The starting design was a 123-residue nanobody (VHH) modelled against a bacterial DUF1048 domain-containing protein, where it sat on a largely helical surface of acidic and hydrophobic side chains. None of the binders described here was made or tested, so all structures and effects on binding are predictions.

Target sequence: MGTEPGEQKNRYLRYLEVVTGSFEEKRRYRQCKERIERLPHDYRTAVEALQRYMQHFGPDQSESLVTMLEDLTDLFEQSTADGIPLREVVGEDPVEFAETFLRNYPGGSWIRRERDRLTKAIDRVTGGMQ

Starting nanobody: QVQLQESGGGLVQPGGSLRLSCAASGFISSSYVDSWVRQAPGEGREWVSDIRLGDGSTFYADSVKGRFTIARDNVKNTLYLLMDSLKSDDTAVYYCARAFWLGPRGVRIFIHWGQGTQVTVSS

Backbone model:
Amino acid sequence: MGTEPGEQKNRYLRYLEVVTGSFEEKRRYRQCKERIERLPHDYRTAVEALQRYMQHFGPDQSESLVTMLEDLTDLFEQSTADGIPLREVVGEDPVEFAETFLRNYPGGSWIRRERDRLTKAIDRVTGGMQ
Amino acid sequence: QVQLQESGGGLVQPGGSLRLSCAASGFISSSYVDSWVRQAPGEGREWVSDIRLGDGSTFYADSVKGRFTIARDNVKNTLYLLMDSLKSDDTAVYYCARAFWLGPRGVRIFIHWGQGTQVTVSS
């Protein structure tokens, strides 16, 4: 399918590639969804919100994204089993939690790479003036 | 909510010793691993040592084995790193971190980081 030559894939196209990945990746994704639905209500709500955030800003390869979502699901199931209060897991700043979690996956998100490009471009033309 | 605060860094001569502390607050779980991770200038973060809160097992990077000791005081909720026989290449910012250990896949997921404490080994 010839589209504009590779100039950009927005985050929605990468999201679609994850949800339309291999049969095995789709199966793993569905299994995570089922596990999340069995969590207590407050934990399920948090995981669903975090999952939505990280699908937009997480790893851009479908296998890495599925692995990350499996790890997130495991973490919250373990938290429930251990009786760790939800606010203790996530902290007072859920975006900070999500970003800290994402740093465990150094394959990088497209948005972080674009942020780095912007910073470097500006630093280059300003001579790194701080 | 979890807060991690390191202290005890400083300037020390080669062959010297330091003890780092990391005061933690919040919930204690057997699923946690507490870690020391260091970062030298211009370098990536290098894992140094772990202690599992569930069974107290300790693990060390080869570069520090035999010289560093990790310990935890569960009553004070405080993590320690005793550093002996310090070398110039131990110079780094040392972070304490808290992770979930996801046993079935054998992975460690860092969820909280401290601000770091500077250790400088210089003659």

Residues are numbered sequentially along each chain, not by an antibody scheme. The binder's framework residues Gln1 and Val2 rested against target Glu92 and Glu88, respectively. In CDR1, Phe27 lay along the target's Gly83, Ile84, Pro85 and Glu88, with binder Ser29, Ser31 and Tyr32 gathered around target Gln78, Asp82 and Ile84. CDR3 covered the target's Asp71, Asp74 and Leu75 and extended to its Phe97, Phe101 and Asn104. Each step below was compared with the template, meaning the best design up to that point.

Step 1 was Ile109Met, in CDR3. The isoleucine lay against target Asp71, Phe101 and Asn104. The computed result was far weaker binding to the target. The variant could not be placed reliably, so it had no contacts to interpret. Methionine is also hydrophobic, but it is longer and more flexible, and the site may depend on the compact, branched shape of isoleucine.

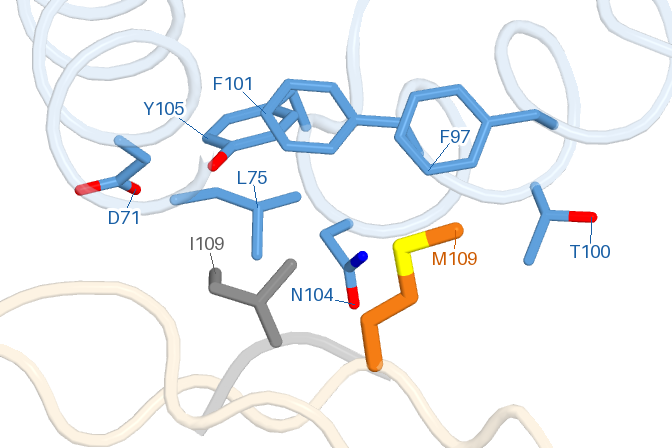
Ile109Met, with the old side chain in gray, the new one in orange and target residues, including Asp71, Phe101 and Asn104, in blue. These views use one predicted model apiece and draw its polar contacts as dashes; the description keeps to bonds found in a majority of the models.

Step 2, Phe100Leu, replaced a CDR3 ring that touched target Leu75 and Ile84. With this mutation, predicted binding weakened greatly. No dependable arrangement of the complex emerged. Leucine probably offered too little surface to span the hydrophobic patch beneath the ring.

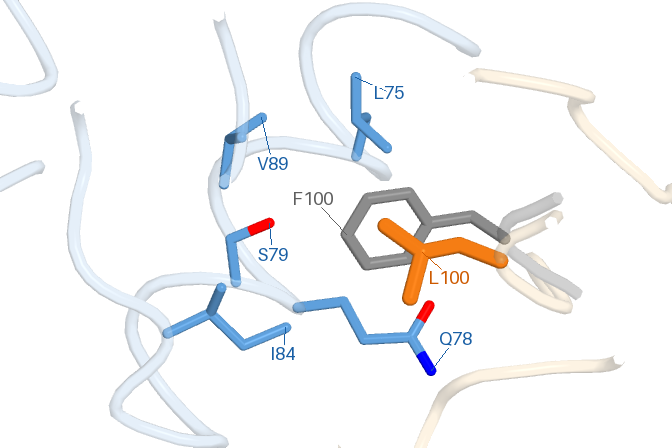
Phe100Leu beside target Leu75, Gln78, Ser79 and Ile84.

Step 3, Ser31Ala, removed a CDR1 hydroxyl that hydrogen-bonded to target Gln78 and Asp82. The variant was predicted to keep about the same affinity, and the template stayed as it was. Ala31 lost the hydrogen bonds but still touched Gln78, while binder Phe100 exchanged its contact with target Ile84 for one with Asp74. Surface hydrogen bonds compete with water, which may explain why these contributed so little.

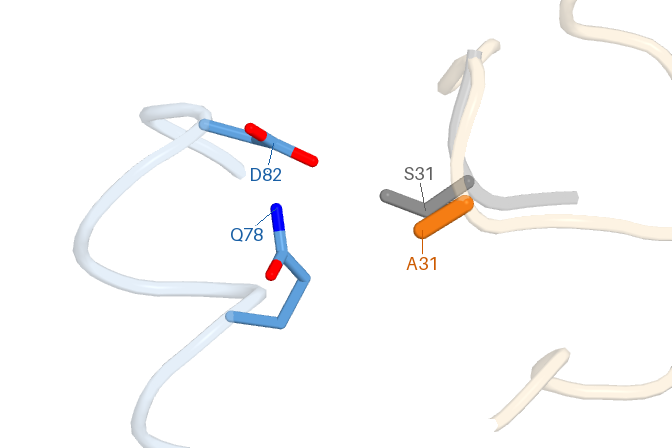
Ser31Ala with target Gln78 and Asp82.

Step 4, Arg105Glu, reversed the charge of a CDR3 residue that formed salt bridges with target Asp71 and Asp74. The predicted consequence for complex formation was a large loss. The modelling settled on no trustworthy position for the binder. The likely cause was electrostatic, since glutamate would both give up the salt bridges and bring a negative charge to an acidic patch.

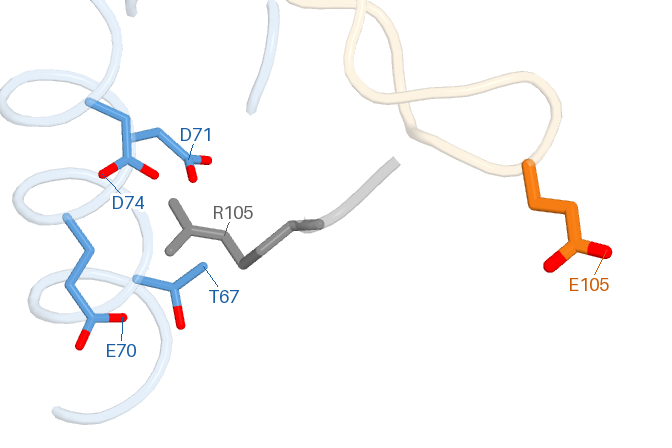
Arg105Glu laid onto the template's pose, near target Thr67, Glu70, Asp71 and Asp74.

Step 5, Ile109Tyr, put an aromatic side chain where isoleucine met target Asp71, Phe101 and Asn104. For this variant, the expected affinity declined steeply. Its placement was too uncertain to show contacts. Taken with the methionine result, this suggested a space that does not readily accept longer side chains.

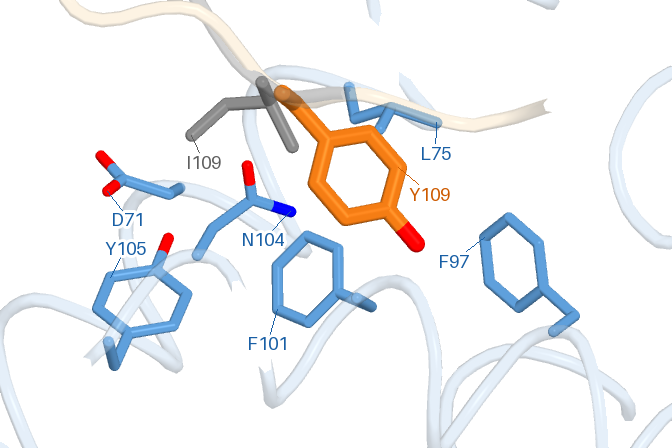
Ile109Tyr superimposed on the template's pose, with target Asp71, Phe101, Asn104 and Tyr105.

Step 6, Tyr32Phe, took the hydroxyl off a CDR1 ring that leaned on target Ile84. The calculation gave tighter binding, and this variant became the template. Phe32 kept the Ile84 contact. Elsewhere, binder Leu102 reached target Leu75, while binder Phe27 left target Gly83 and binder Ser29 lost its hydrogen bond to target Asp82. A wholly nonpolar ring may suit these hydrophobic surroundings better, although the contacts alone did not settle the reason.

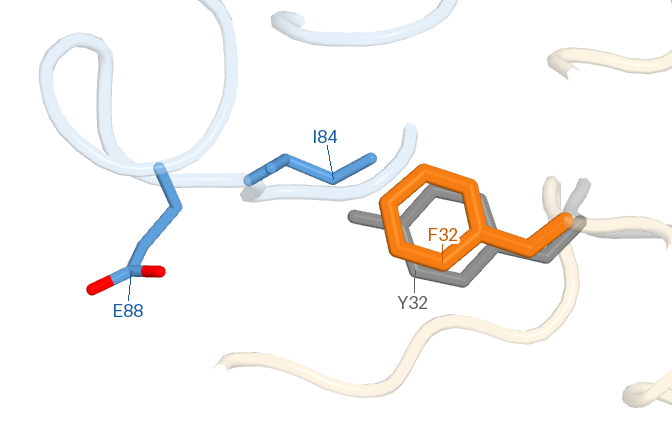
Tyr32Phe next to target Ile84 and Glu88.

Step 7, Pro104Lys, changed a CDR3 proline that had no consistent contact with the target. With lysine there, predicted binding improved, and the mutation joined Tyr32Phe in the template. Lys104 lay against target Asp74 and formed a salt bridge with it, though it also came near the positively charged target Arg35. Binder Phe100 gained contacts with target Gln78 and Ser79, and the backbone of binder Gly103 hydrogen-bonded to that same glutamine, while binder Ile109 lost touch with target Asp71. The salt bridge plausibly outweighed the repulsion, and removing proline may also have let the loop settle closer.

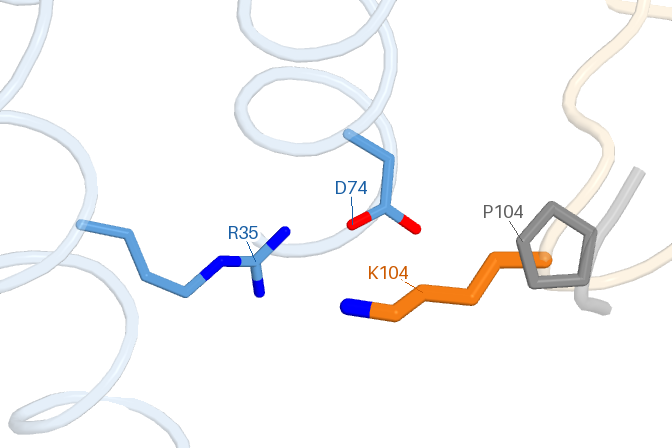
Pro104Lys with target Arg35 and Asp74.

Step 8 was Phe110Leu, at a CDR3 residue whose contact was a backbone hydrogen bond to target Asn104. The variant lost affinity in the prediction and was set aside. Leu110 retained that bond, and binder Phe27 gained a backbone hydrogen bond to target Glu88, so the contacts did not explain the loss. One possibility is that the ring helped support the shape of CDR3.

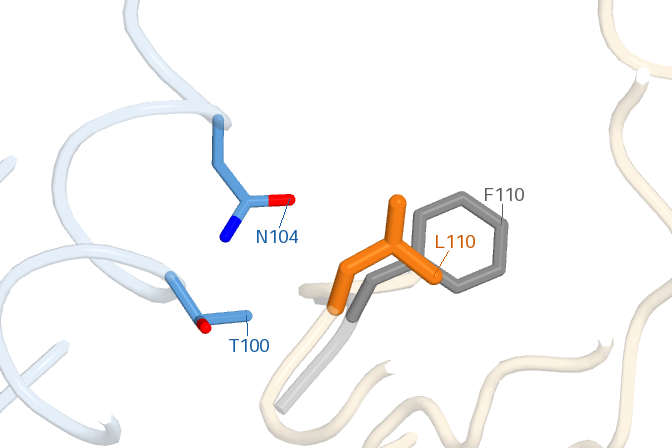
Phe110Leu near target Thr100 and Asn104.

Step 9, Ile111Trp, enlarged a CDR3 side chain that rested on target Phe97. The modelled effect on complex formation was a loss. Trp111 touched target Val89 as well as Phe97 and hydrogen-bonded to the Val89 backbone, and binder Arg105 reached target Thr67. However, binder Ser31 lost its hydrogen bond to target Gln78, and binder Phe100 came away from target Gln78 and Ser79. The bulky indole seems to have made its local contacts at the expense of the fit nearby.

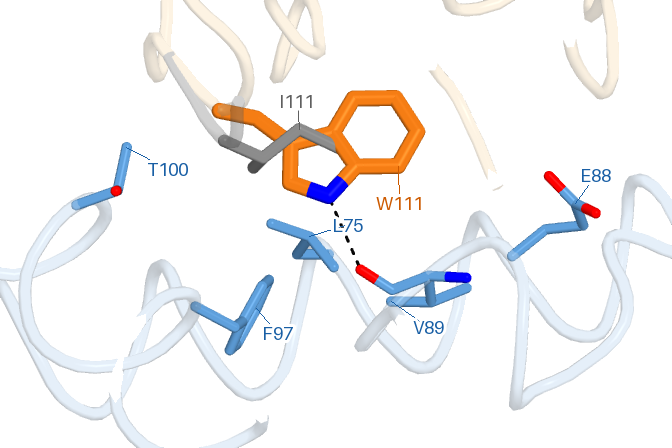
Ile111Trp among target Leu75, Val89 and Phe97.

Step 10, Phe100Asn, substituted a small amide for the ring that now touched target Leu75, Gln78, Ser79 and Ile84. For this variant, the computed affinity declined. Asn100 kept only the Leu75 contact. Hydrogen bonds from binder Gly103 to target Gln78 and from binder His112 to the backbone of target Val89 disappeared, and new ones made by binder Gln1, Phe27 and Ser29 apparently did not compensate. Both leucine and asparagine thus pointed to a need for a broad hydrophobic ring here.

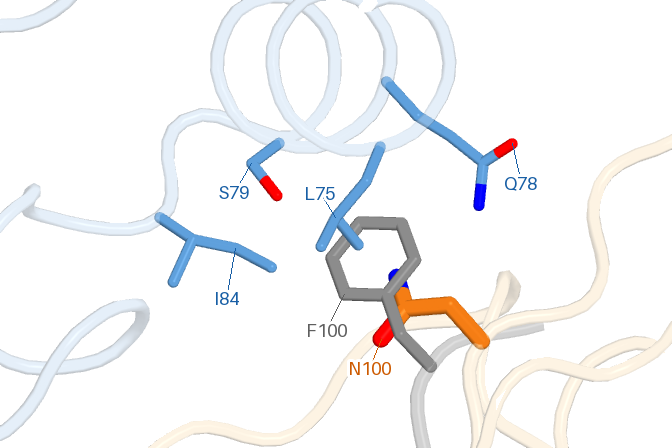
Phe100Asn with target Leu75, Gln78, Ser79 and Ile84.

Step 11, Ser31Ile, placed a branched hydrophobic group where serine hydrogen-bonded to target Gln78 and Asp82. Binding was computed to be weaker. Ile31 touched target Ile84 instead, and binder Phe100 lost its contacts with target Ser79 and Ile84, although binder Ile109 regained target Asp71. Because alanine had been tolerated on the earlier template, added bulk crowding Phe100 was a likelier cause than the missing hydroxyl.

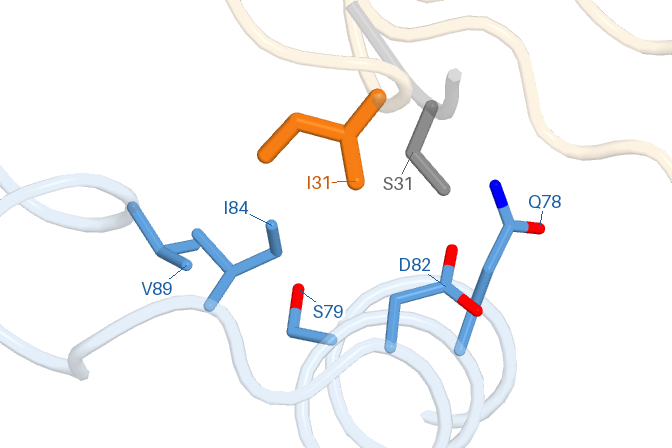
Ser31Ile near target Gln78, Ser79, Asp82 and Ile84.

Step 12, Ile111Leu, moved the branch point of the side chain that lay on target Phe97. With this mutation, predicted binding held about steady, and the template kept its isoleucine. Leu111 preserved the Phe97 contact, though binder His112 lost its hydrogen bond to the backbone of target Val89. Set beside the tryptophan result, this suggested that size mattered more here than exact branching.

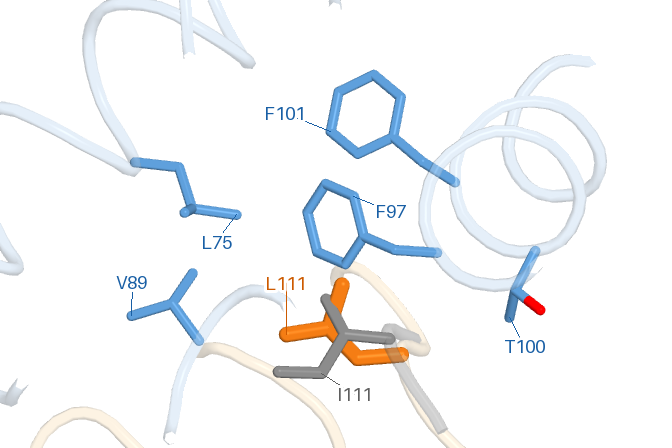
Ile111Leu with target Val89, Phe97 and Phe101.

Step 13, Leu102Ser, shortened a CDR3 side chain that lay across target Asp71, Asp74 and Leu75. The variant gained predicted affinity and became the template, keeping Tyr32Phe+Pro104Lys. Ser102 only grazed Asp71, but CDR1 adjusted: Phe32 reached target Leu75, and Ser29 moved from target Ile84 to lie against Asp82 and hydrogen-bond with it. Binder Ser31 gave up its own bond to that aspartate, and binder Phe27 left target Pro85. Leucine may have been shielding the target's carboxylates from water without offering them a polar partner, a cost that serine would relieve.

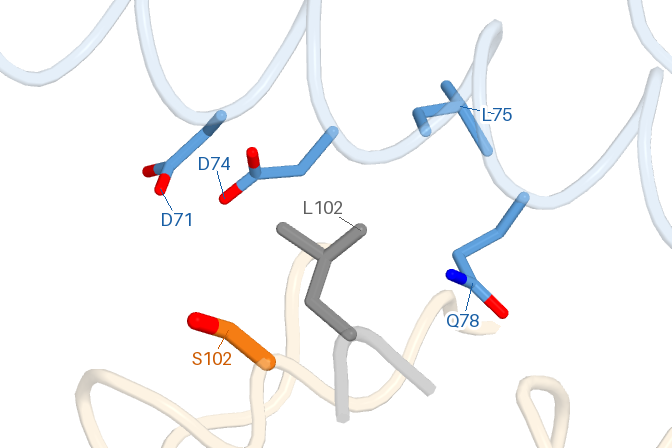
Leu102Ser beside target Asp71, Asp74, Leu75 and Gln78.

Step 14 applied Ile109Tyr to this newer template, in which the isoleucine touched target Asp71, Phe101 and Asn104. For this variant, the modelled affinity fell sharply. This time the contacts could be read: Tyr109 hydrogen-bonded to target Asp71 and touched target Asn104 and Tyr105, but no longer met Phe101. Binder Arg105 gained a salt bridge with target Glu70 while approaching the like charge of target Arg28. As with the earlier substitutions here, the probable problem was a poorer fit against Phe101, which new polar contacts did not offset.

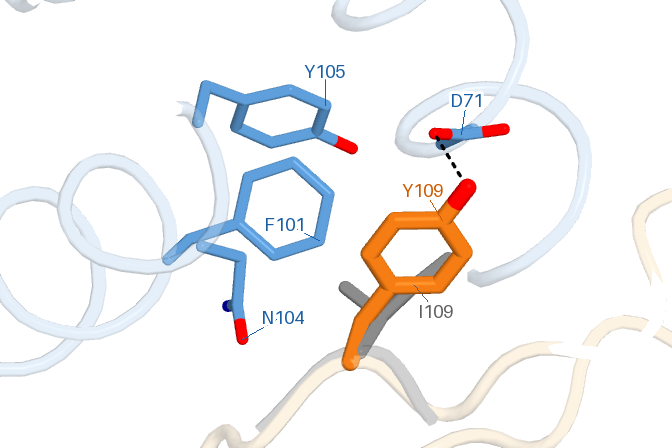
Ile109Tyr among target Asp71, Phe101, Asn104 and Tyr105.

Step 15, Phe110Gln, put a polar side chain on the residue whose backbone bonded to target Asn104. The expected consequence for complex formation was a large loss. Gln110 lay against target Phe97, Thr100 and Phe101, and a hydrogen bond to the Phe101 backbone replaced the one to Asn104. The whole binder shifted, with its Gln1 and Val2 no longer resting on target Glu92 and Glu88 as before. Together with the leucine result, this suggested that phenylalanine helped hold CDR3 in a shape that fits the target.

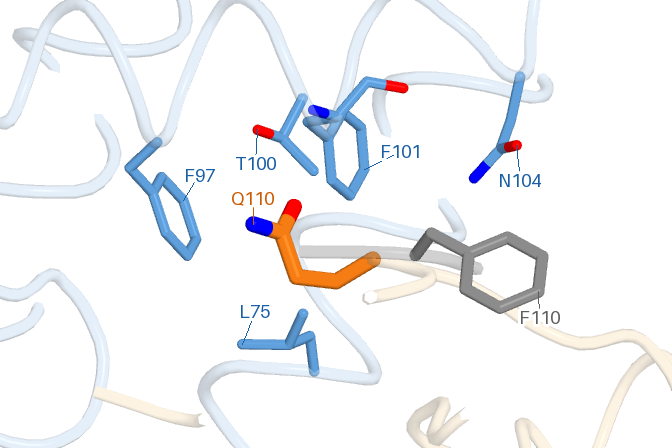
Phe110Gln with target Phe97, Thr100, Phe101 and Asn104.

The best design of the series was Tyr32Phe+Leu102Ser+Pro104Lys, from step 13. Its predicted binding ranked far above that of the starting design, and its interface was modelled with confidence.

Final nanobody: QVQLQESGGGLVQPGGSLRLSCAASGFISSSFVDSWVRQAPGEGREWVSDIRLGDGSTFYADSVKGRFTIARDNVKNTLYLLMDSLKSDDTAVYYCARAFWSGKRGVRIFIHWGQGTQVTVSS

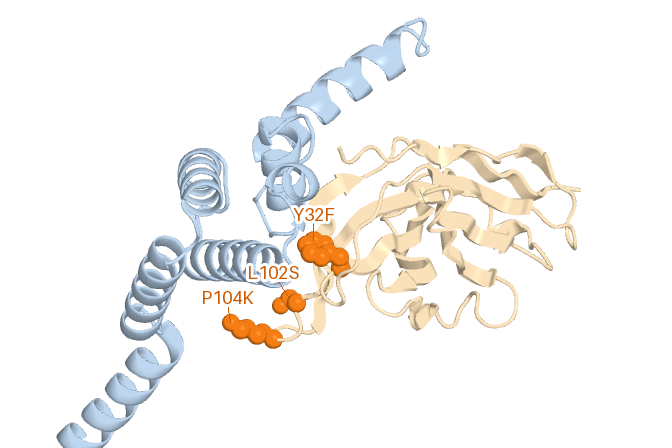
The whole final complex, with the target in pale blue, the binder in pale orange and the side chains of Tyr32Phe+Leu102Ser+Pro104Lys as orange spheres.

Overall, the predictions favored a binder that met this target's hydrophobic residues with closely fitted nonpolar side chains. That meant phenylalanine at binder positions 32 and 100, around target Leu75 and Ile84, isoleucine at binder position 109 against target Phe101, and isoleucine or leucine at binder position 111 against target Phe97. Binder Phe110 was also preferred, even though it engaged the target through its backbone. Facing target Asp71 and Asp74, the predictions favored positive charges, supplied by binder Lys104 and Arg105, with a small polar residue at binder position 102. Binder position 31 was best kept small, with or without a hydroxyl.

The predictions disfavored a negative charge at binder position 105, longer or bulkier side chains at 31, 109 and 111, and loss of the aromatic ring at 100 or 110. Extra contacts at a mutated residue were a poor guide on their own, because some came with a looser fit elsewhere in the interface.